Q: The target is nuclear transcription factor Y subunit B-3 from Nicotiana, and the binder is a 63-residue minibinder. Here are the sequences.

Target: MADSDNESGGHNAGNEGSTREQDRFLPIANVSRIMKKALPANAKISKDAKETVQECVSEFISFITGEASDKCQREKRKTINGDDLLWAMTTLGFEEYVEPLKIYLAKYREMEG

Starting binder: MSIKEELLEVLDKAEETVYDFAKEAVEKLEERGFENEEDVEIIIALATSKFIKHLKKIVRNAQ

A model of the two together, with the target as the first chain:
Amino acid sequence: MADSDNESGGHNAGNEGSTREQDRFLPIANVSRIMKKALPANAKISKDAKETVQECVSEFISFITGEASDKCQREKRKTINGDDLLWAMTTLGFEEYVEPLKIYLAKYREMEG
Amino acid sequence: MSIKEELLEVLDKAEETVYDFAKEAVEKLEERGFENEEDVEIIIALATSKFIKHLKKIVRNAQ
């Protein structure tokens, strides 16, 4: 099977980047209800696996929404908006998530007119 | 099926339902209120999707 080799060179060579992250222990939280809606009725996934993912996702969402809520409280505003969440993600070190979201929101708002 | 494969399967299913996670988060914060609930749900869902992709990378690299 002949294939074109792209020697464009801009390849990411970091092959151990993931090992620097906290990848051994994930907190456990109450995400099980949400995960049950996603899984087939005959899911055979172990309870420990589901609980682990549930905890991580729940903790992430609570982390960014809690920071956004704190920002609103400090500014004496009653409602959270999308900019509060984007600010929270930047503040908490998830800035790499923010730019794609800003681009998406800008396009979405343009289409709504 | 290994535990790694089970975790990846669960993560794939979670990624398919990120809007359910976002709706749950909005419901938990209902007392505070939201200026534009749809924007908030979209932002939470997309951020959660990127977080799940990150978790999958961690799981794939684990022993």

What is the site like?

A: It is mostly helical. The target offers nonpolar side chains such as V53, V57, F60, I61, L85 and L101, along with a loop running from R77 to N81. The binder meets it with two helices and their connecting loop. All structures and binding effects here are computed, not measured in a laboratory.

Q: Take the starting binder as the working design. What does E9→S + F21→Y + R32→I do in its first helix?

A: The mutant is predicted to bind about as well, so the working design stays. Y21 keeps phenylalanine's contacts with the target's V57 and I61 and adds Q54. I32 gives up arginine's hydrogen bonds to the target's S69 and R77 backbone, lying against K78 and I80 instead. Position 9 has no lasting contact either way. Gains and losses may offset each other.

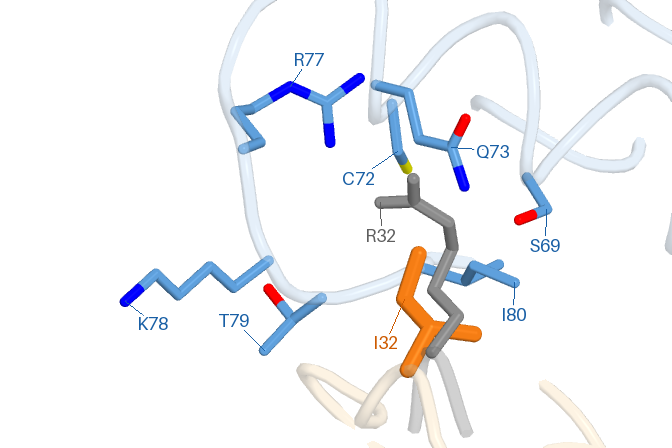
R32→I near target S69, R77, K78 and I80, with the old side chain gray, the new one orange and target residues blue. Only one of the repeated predictions is pictured each time, with dashes for its possible hydrogen bonds; only those that persist from model to model count as bonds in the text.

Q: What about D39→W, in the second helix?

A: It is expected to reduce affinity sharply, and is dropped. D39 rests against the target's L105 and forms a salt bridge with R109. Tryptophan removes the charge and adds considerable bulk, either of which could explain why the mutant has no reliable predicted placement.

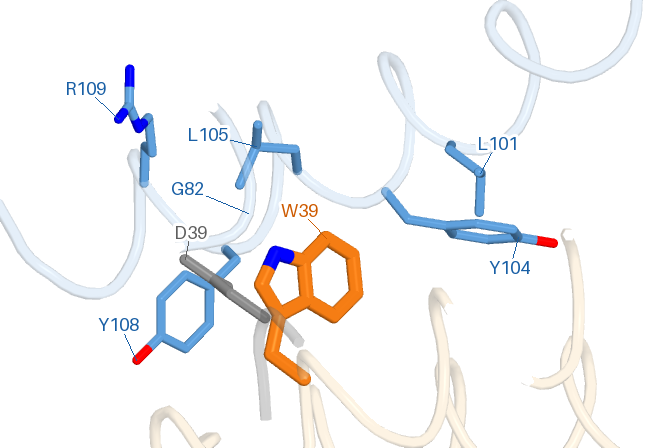
D39→W with target Y104, L105, Y108 and R109.

Q: And D20→W, in the first helix?

A: This is predicted to be very damaging, and is not kept. D20 makes no consistent contact with the target, and the mutant's position is too uncertain to show what tryptophan does. The contacts leave this result unexplained.

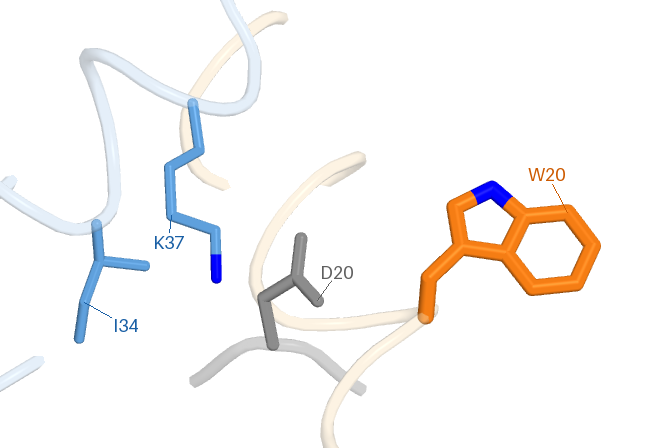
D20→W beside target I34 and K37.

Q: How does K50→M fare, in the binder's second helix?

A: It is expected to enhance affinity greatly, and the mutant becomes the working design. The lysine lies against the target's Y97 and P100; methionine keeps both and also reaches L101. It is similarly long and flexible but uncharged, which probably suits this nonpolar patch. Elsewhere, binder F21 picks up target Q54 and binder F34 picks up S69 and Q73, while the loop's G33 and E35 lose hydrogen bonds to target I80 and N81.

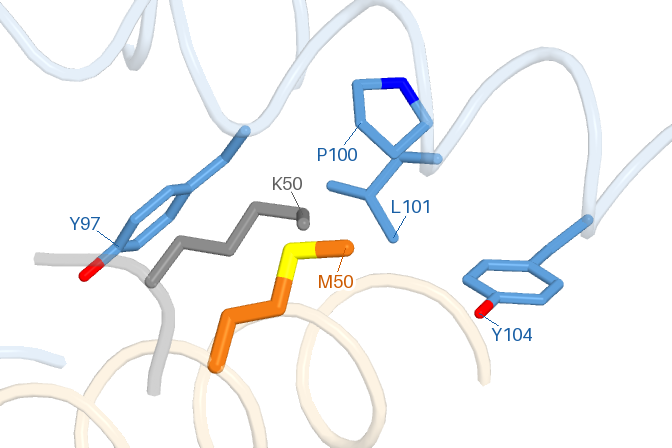
K50→M among target Y97, P100, L101 and Y104.

Q: With M50 in place, what does the neighboring F51→H do?

A: The mutant is predicted to bind far more weakly and is set aside. F51 nestles among the target's V31, I34, C56 and F60. Histidine's smaller, more polar ring may be a poor match for those nonpolar neighbors, though no trustworthy arrangement emerges to confirm it.

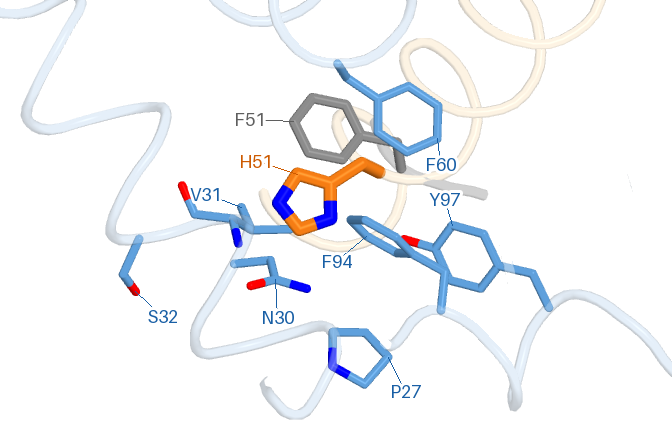
F51→H near target V31, F60, F94 and Y97.

Q: What happens with K28→F, in the first helix?

A: It is predicted to be tolerated, without displacing the working design. K28 has no regular partner, whereas phenylalanine lies along the target from D23 to P27. Binder M1, E9 and A14 gain contacts too, and F21 loses target Q54. Touching more of the target does not necessarily improve the prediction.

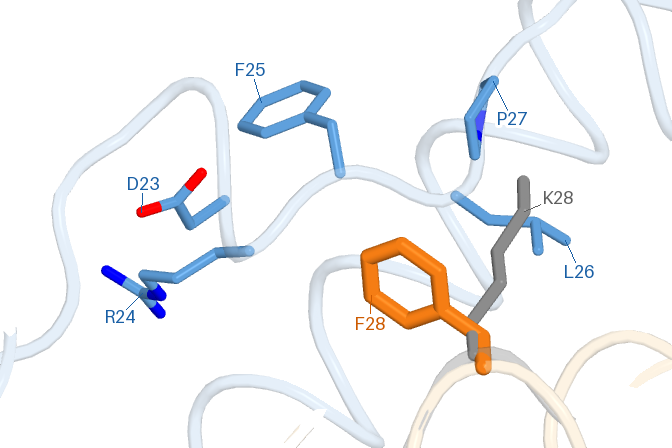
K28→F alongside target D23, R24, F25, L26 and P27.

Q: And I42→T + L46→E + I58→R, all in the second helix?

A: Affinity is expected to stay about the same, so these are not carried forward. Position 42 trades the target's Y108 for Y104, and position 46 trades L101 for Y104. I58 sits against target V31, while arginine only grazes S32. Polar side chains seem acceptable here, perhaps because these positions lie near the rim of the interface.

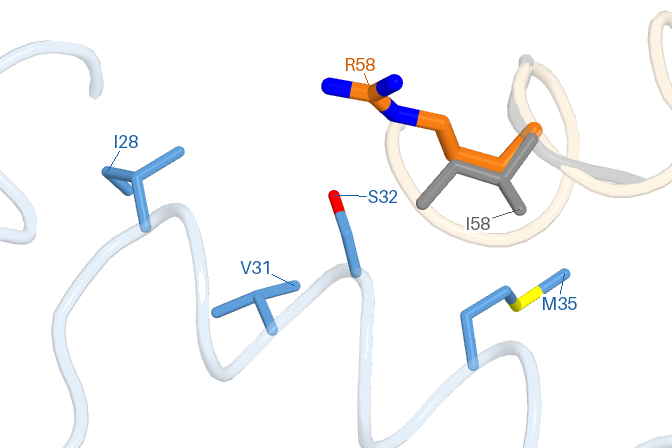
I58→R near target I28, V31, S32 and M35.

Q: What does R32→N do, at the end of the first helix?

A: It is expected to reduce affinity, and R32 stays. In the working design, arginine only brushes the target's S69; asparagine brushes S69, K78 and T79. The clearer change is nearby: binder F34 loses target S69, Q73 and K78, although G33 regains its backbone hydrogen bond to I80. The cost may come from unsettling the binder's loop. Arginine itself need not be essential, since isoleucine is tolerated in the earlier combination.

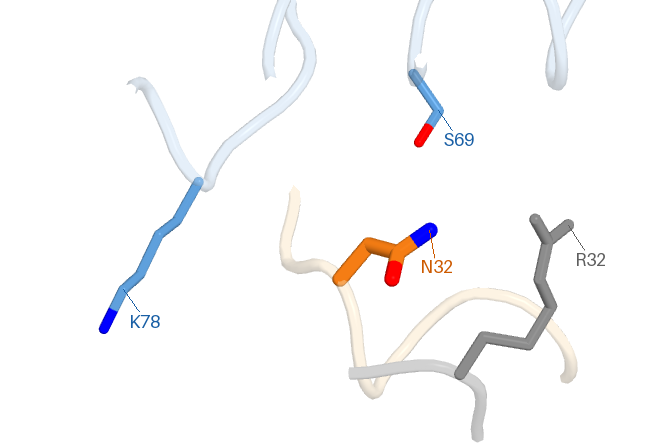
R32→N with target S69 and K78.

Q: How about F34→D + F51→L + R60→E, spanning the loop and second helix?

A: The combination is predicted to be highly damaging and is discarded. It removes the F34 ring from the target's S69, Q73, K78 and I80, and the F51 ring from V31, I34, C56 and F60. Binder R60 has no stable contact to lose. The missing rings are plausible causes, but the mutant cannot be placed reliably and the mutations cannot be judged separately.

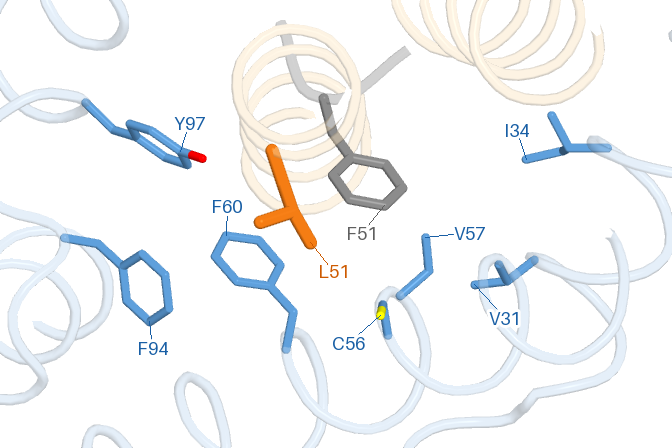
F51→L among target V31, I34, C56 and F60.

Q: What of I3→R + V10→F + F21→M, along the first helix?

A: Much weaker binding is predicted, so the working design stands. I3 only skims the target's S46, but V10 fits against A49, K50 and V53, and F21 covers Q54, V57 and I61. Phenylalanine might crowd the valine's space, or methionine might cover less than the ring does. With no dependable model of the complex, both remain guesses.

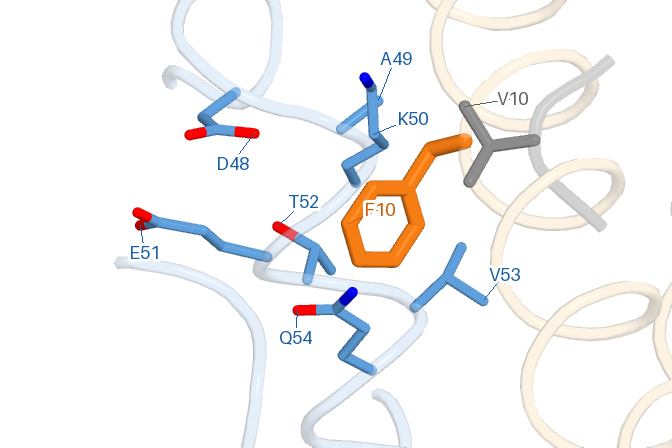
V10→F beside target A49, K50 and V53.

Q: And A47→G, in the second helix?

A: A large drop in affinity is expected, and alanine is retained. Its methyl group tucks against the target's F60 and M89. Glycine removes that group and also tends to destabilize helices. The mutant finds no convincing placement, and lost packing, a looser helix or both could be responsible.

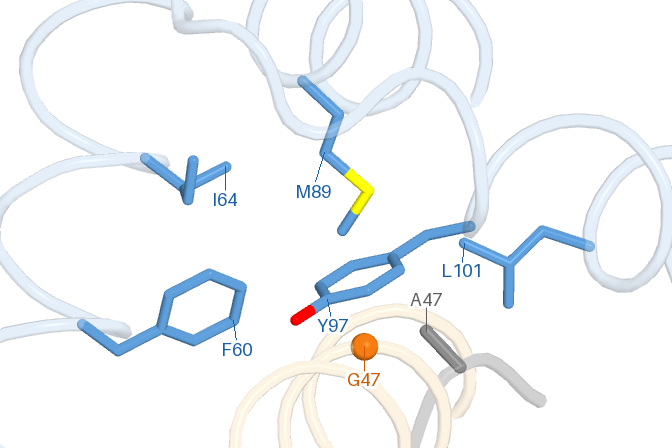
A47→G near target F60, I64 and M89.

Q: What does L29→I + E35→R + F51→M do, with a mutation in each helix and the loop?

A: It is predicted to bind much more weakly and is not adopted. The binder settles in a different orientation. Position 29 leaves the target's T65 and I80 for Y104, and R35 lacks the backbone hydrogen bonds that E35 makes with target K78 and I80. M51 touches target C56 and V57, giving up V31, I34 and F60. With the whole binder displaced, no single mutation can be blamed.

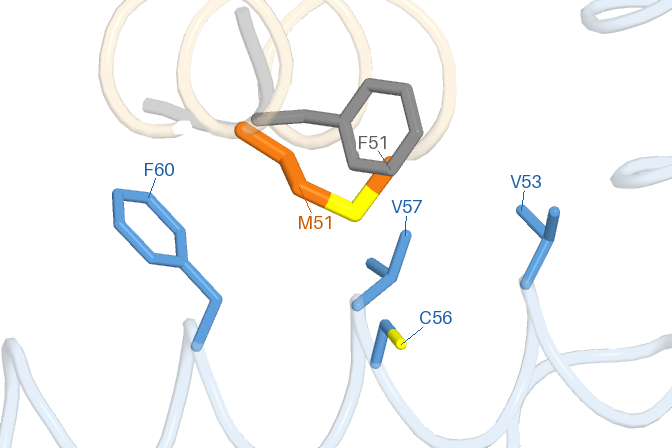
F51→M with target V53, C56, V57 and F60.

Q: How does I42→K + I43→T + F51→E fare, in the second helix?

A: The set is predicted to be tolerated, with no real gain, so the working design is unchanged. K42 still meets the target's Y108, and T43 keeps G82 and L85 but loses L105. E51 stays against target F60 and hydrogen-bonds to Y97, while binder H54 loses its own bond to that tyrosine. Binder E9, A14 and D20 also gain contacts. A polar partner may compensate for the missing ring, but glutamate is seen only in this combination.

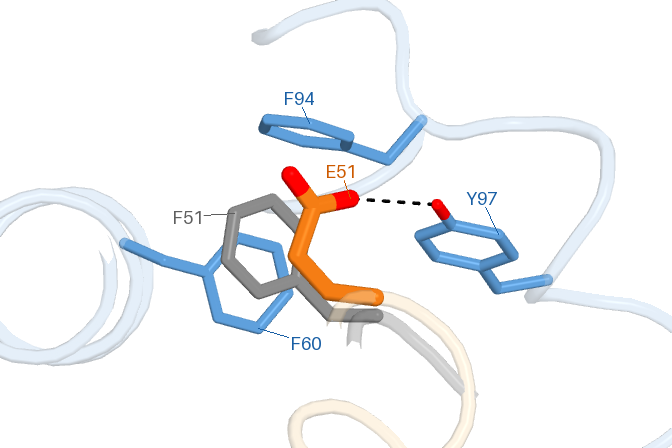
F51→E with target F60, F94 and Y97.

Q: What about E6→L + A47→S + F51→N, across both helices?

A: These are expected to reduce affinity severely, and none is kept. E6 lightly touches the target's I45, S46 and A49. The other mutations put small polar groups where A47 and F51 meet nonpolar residues around target F60. That mismatch is a possible cause, but the mutant's placement is unresolved and the leucine could contribute.

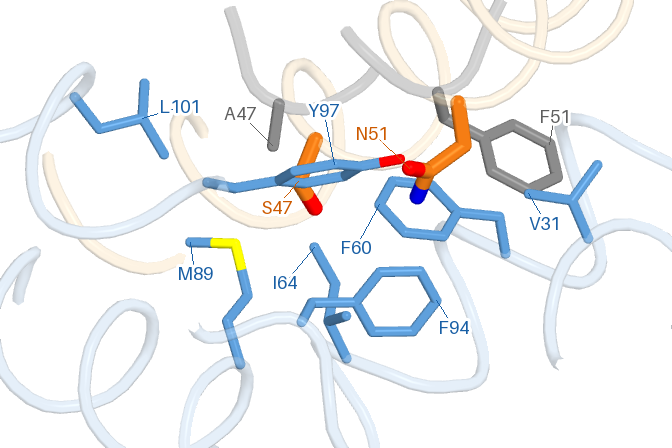
F51→N and A47→S near target V31, F60, M89 and Y97.

Q: And L7→V, in the first helix?

A: Little change in affinity is predicted, and leucine stays. L7 makes glancing contact with the target's A49, T52 and V53, while valine rests on V53 alone. Binder F21 and I44 lose target Q54 and I61, respectively. A shorter nonpolar side chain apparently suffices at this loosely packed spot.

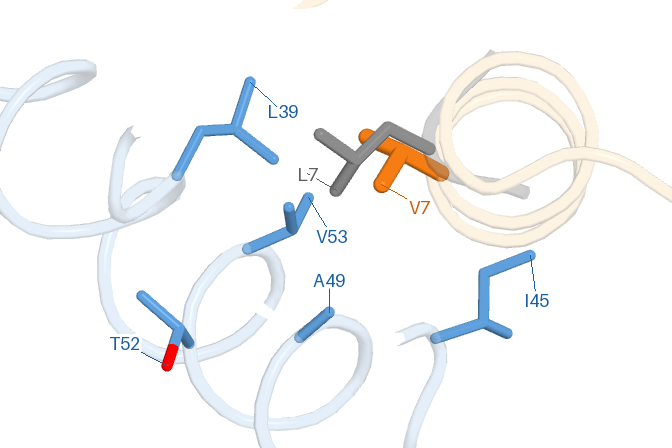
L7→V near target A49, T52 and V53.

Q: What does F51→L do by itself?

A: It is predicted to be strongly damaging, so F51 remains. Leucine keeps the target's F60 but loses V31, I34 and C56. The binder shifts, and its F34 comes away from target S69, Q73 and K78. Being nonpolar is evidently not enough. Position 51 may need either phenylalanine's broad packing or a substitute interaction, such as glutamate's hydrogen bond to target Y97.

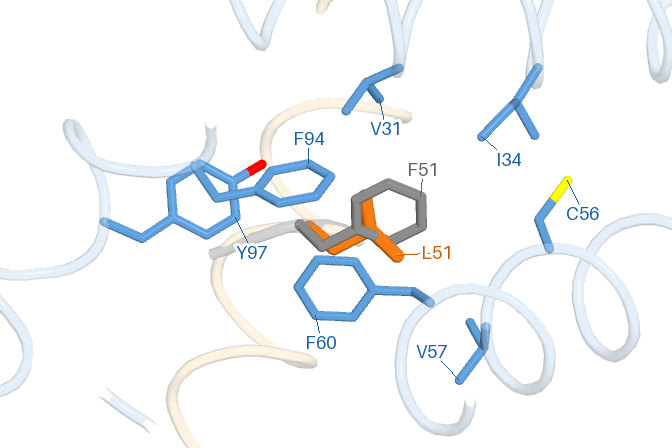
F51→L with target V31, I34, C56, V57 and F60.

Q: How about I3→V + L11→V + L29→Y, in the first helix?

A: The mutant is predicted to bind far more weakly and is left behind. V3 moves from the target's S46 to I45, and V11 keeps V53. Y29 retains target T65 but loses I80, which binder R32 and G33 now contact. Binder F34 again loses target S69, Q73 and K78. The bulkier tyrosine may disturb the loop, though the valines could share the blame.

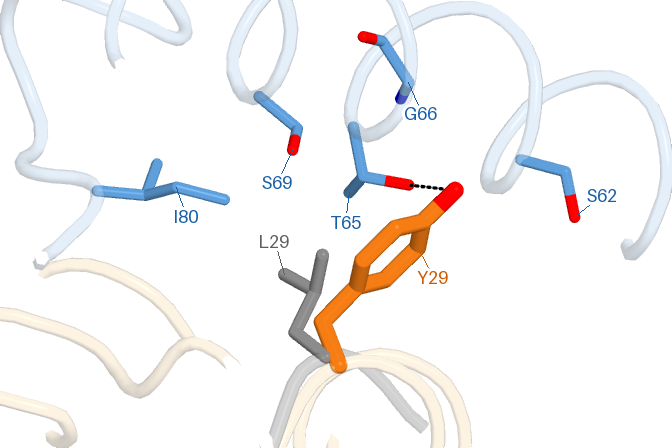
L29→Y near target T65, S69 and I80.

Q: And I3→Y + E9→T + E38→S, in the first helix and loop?

A: This is predicted to be advantageous, and it becomes the working design. Where I3 just grazes the target's S46, tyrosine lies against D48 and A49 and hydrogen-bonds to D48. T9 meets target I45, where glutamate has no consistent partner. Position 38 has no lasting contact before or after, and binder F21 loses target Q54. A better-seated start to the helix could explain the gain, but no mutation earns the credit alone.

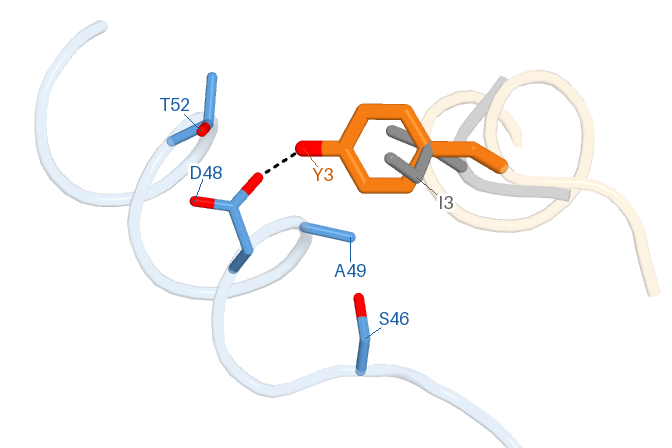
I3→Y with target S46, D48, A49 and T52.

Q: Which design is best overall?

A: The one carrying I3→Y + E9→T + E38→S + K50→M. It is predicted to bind far more tightly than the starting binder, with a confidently modelled interface.

Final binder: MSYKEELLTVLDKAEETVYDFAKEAVEKLEERGFENESDVEIIIALATSMFIKHLKKIVRNAQ

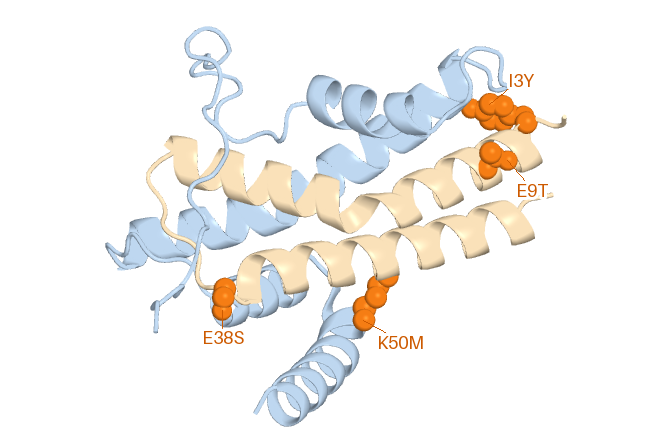
The final complex, with the target pale blue, the binder pale orange and side chains that differ from the start as orange spheres.

Q: So what does this target want from a binder?

A: The predictions favor a largely nonpolar face on the binder's second helix. That means methionine rather than lysine at 50, against the target's Y97, P100 and L101; alanine at 47, against F60 and M89; and phenylalanine at 51, which in the final model meets C56, F60, F94 and Y97. Glutamate is the only tolerated alternative seen at 51, and only with other mutations.

On the first helix, they favor keeping nonpolar V10, F21 and L29, although these are changed only in combinations and tyrosine also passes at 21. Y3 and T9, introduced together with S38, add contacts around the target's I45, D48 and A49. In the loop, binder F34 should stay against target S69, Q73 and K78, since several mutants predicted to bind more weakly lose that packing. Binder positions 7 and 28 look more forgiving, and 42, 43, 46 and 58 accept polar residues in combinations.

The predictions argue against tryptophan at binder positions 20 and 39, asparagine at 32, glycine at 47, and histidine or leucine at 51.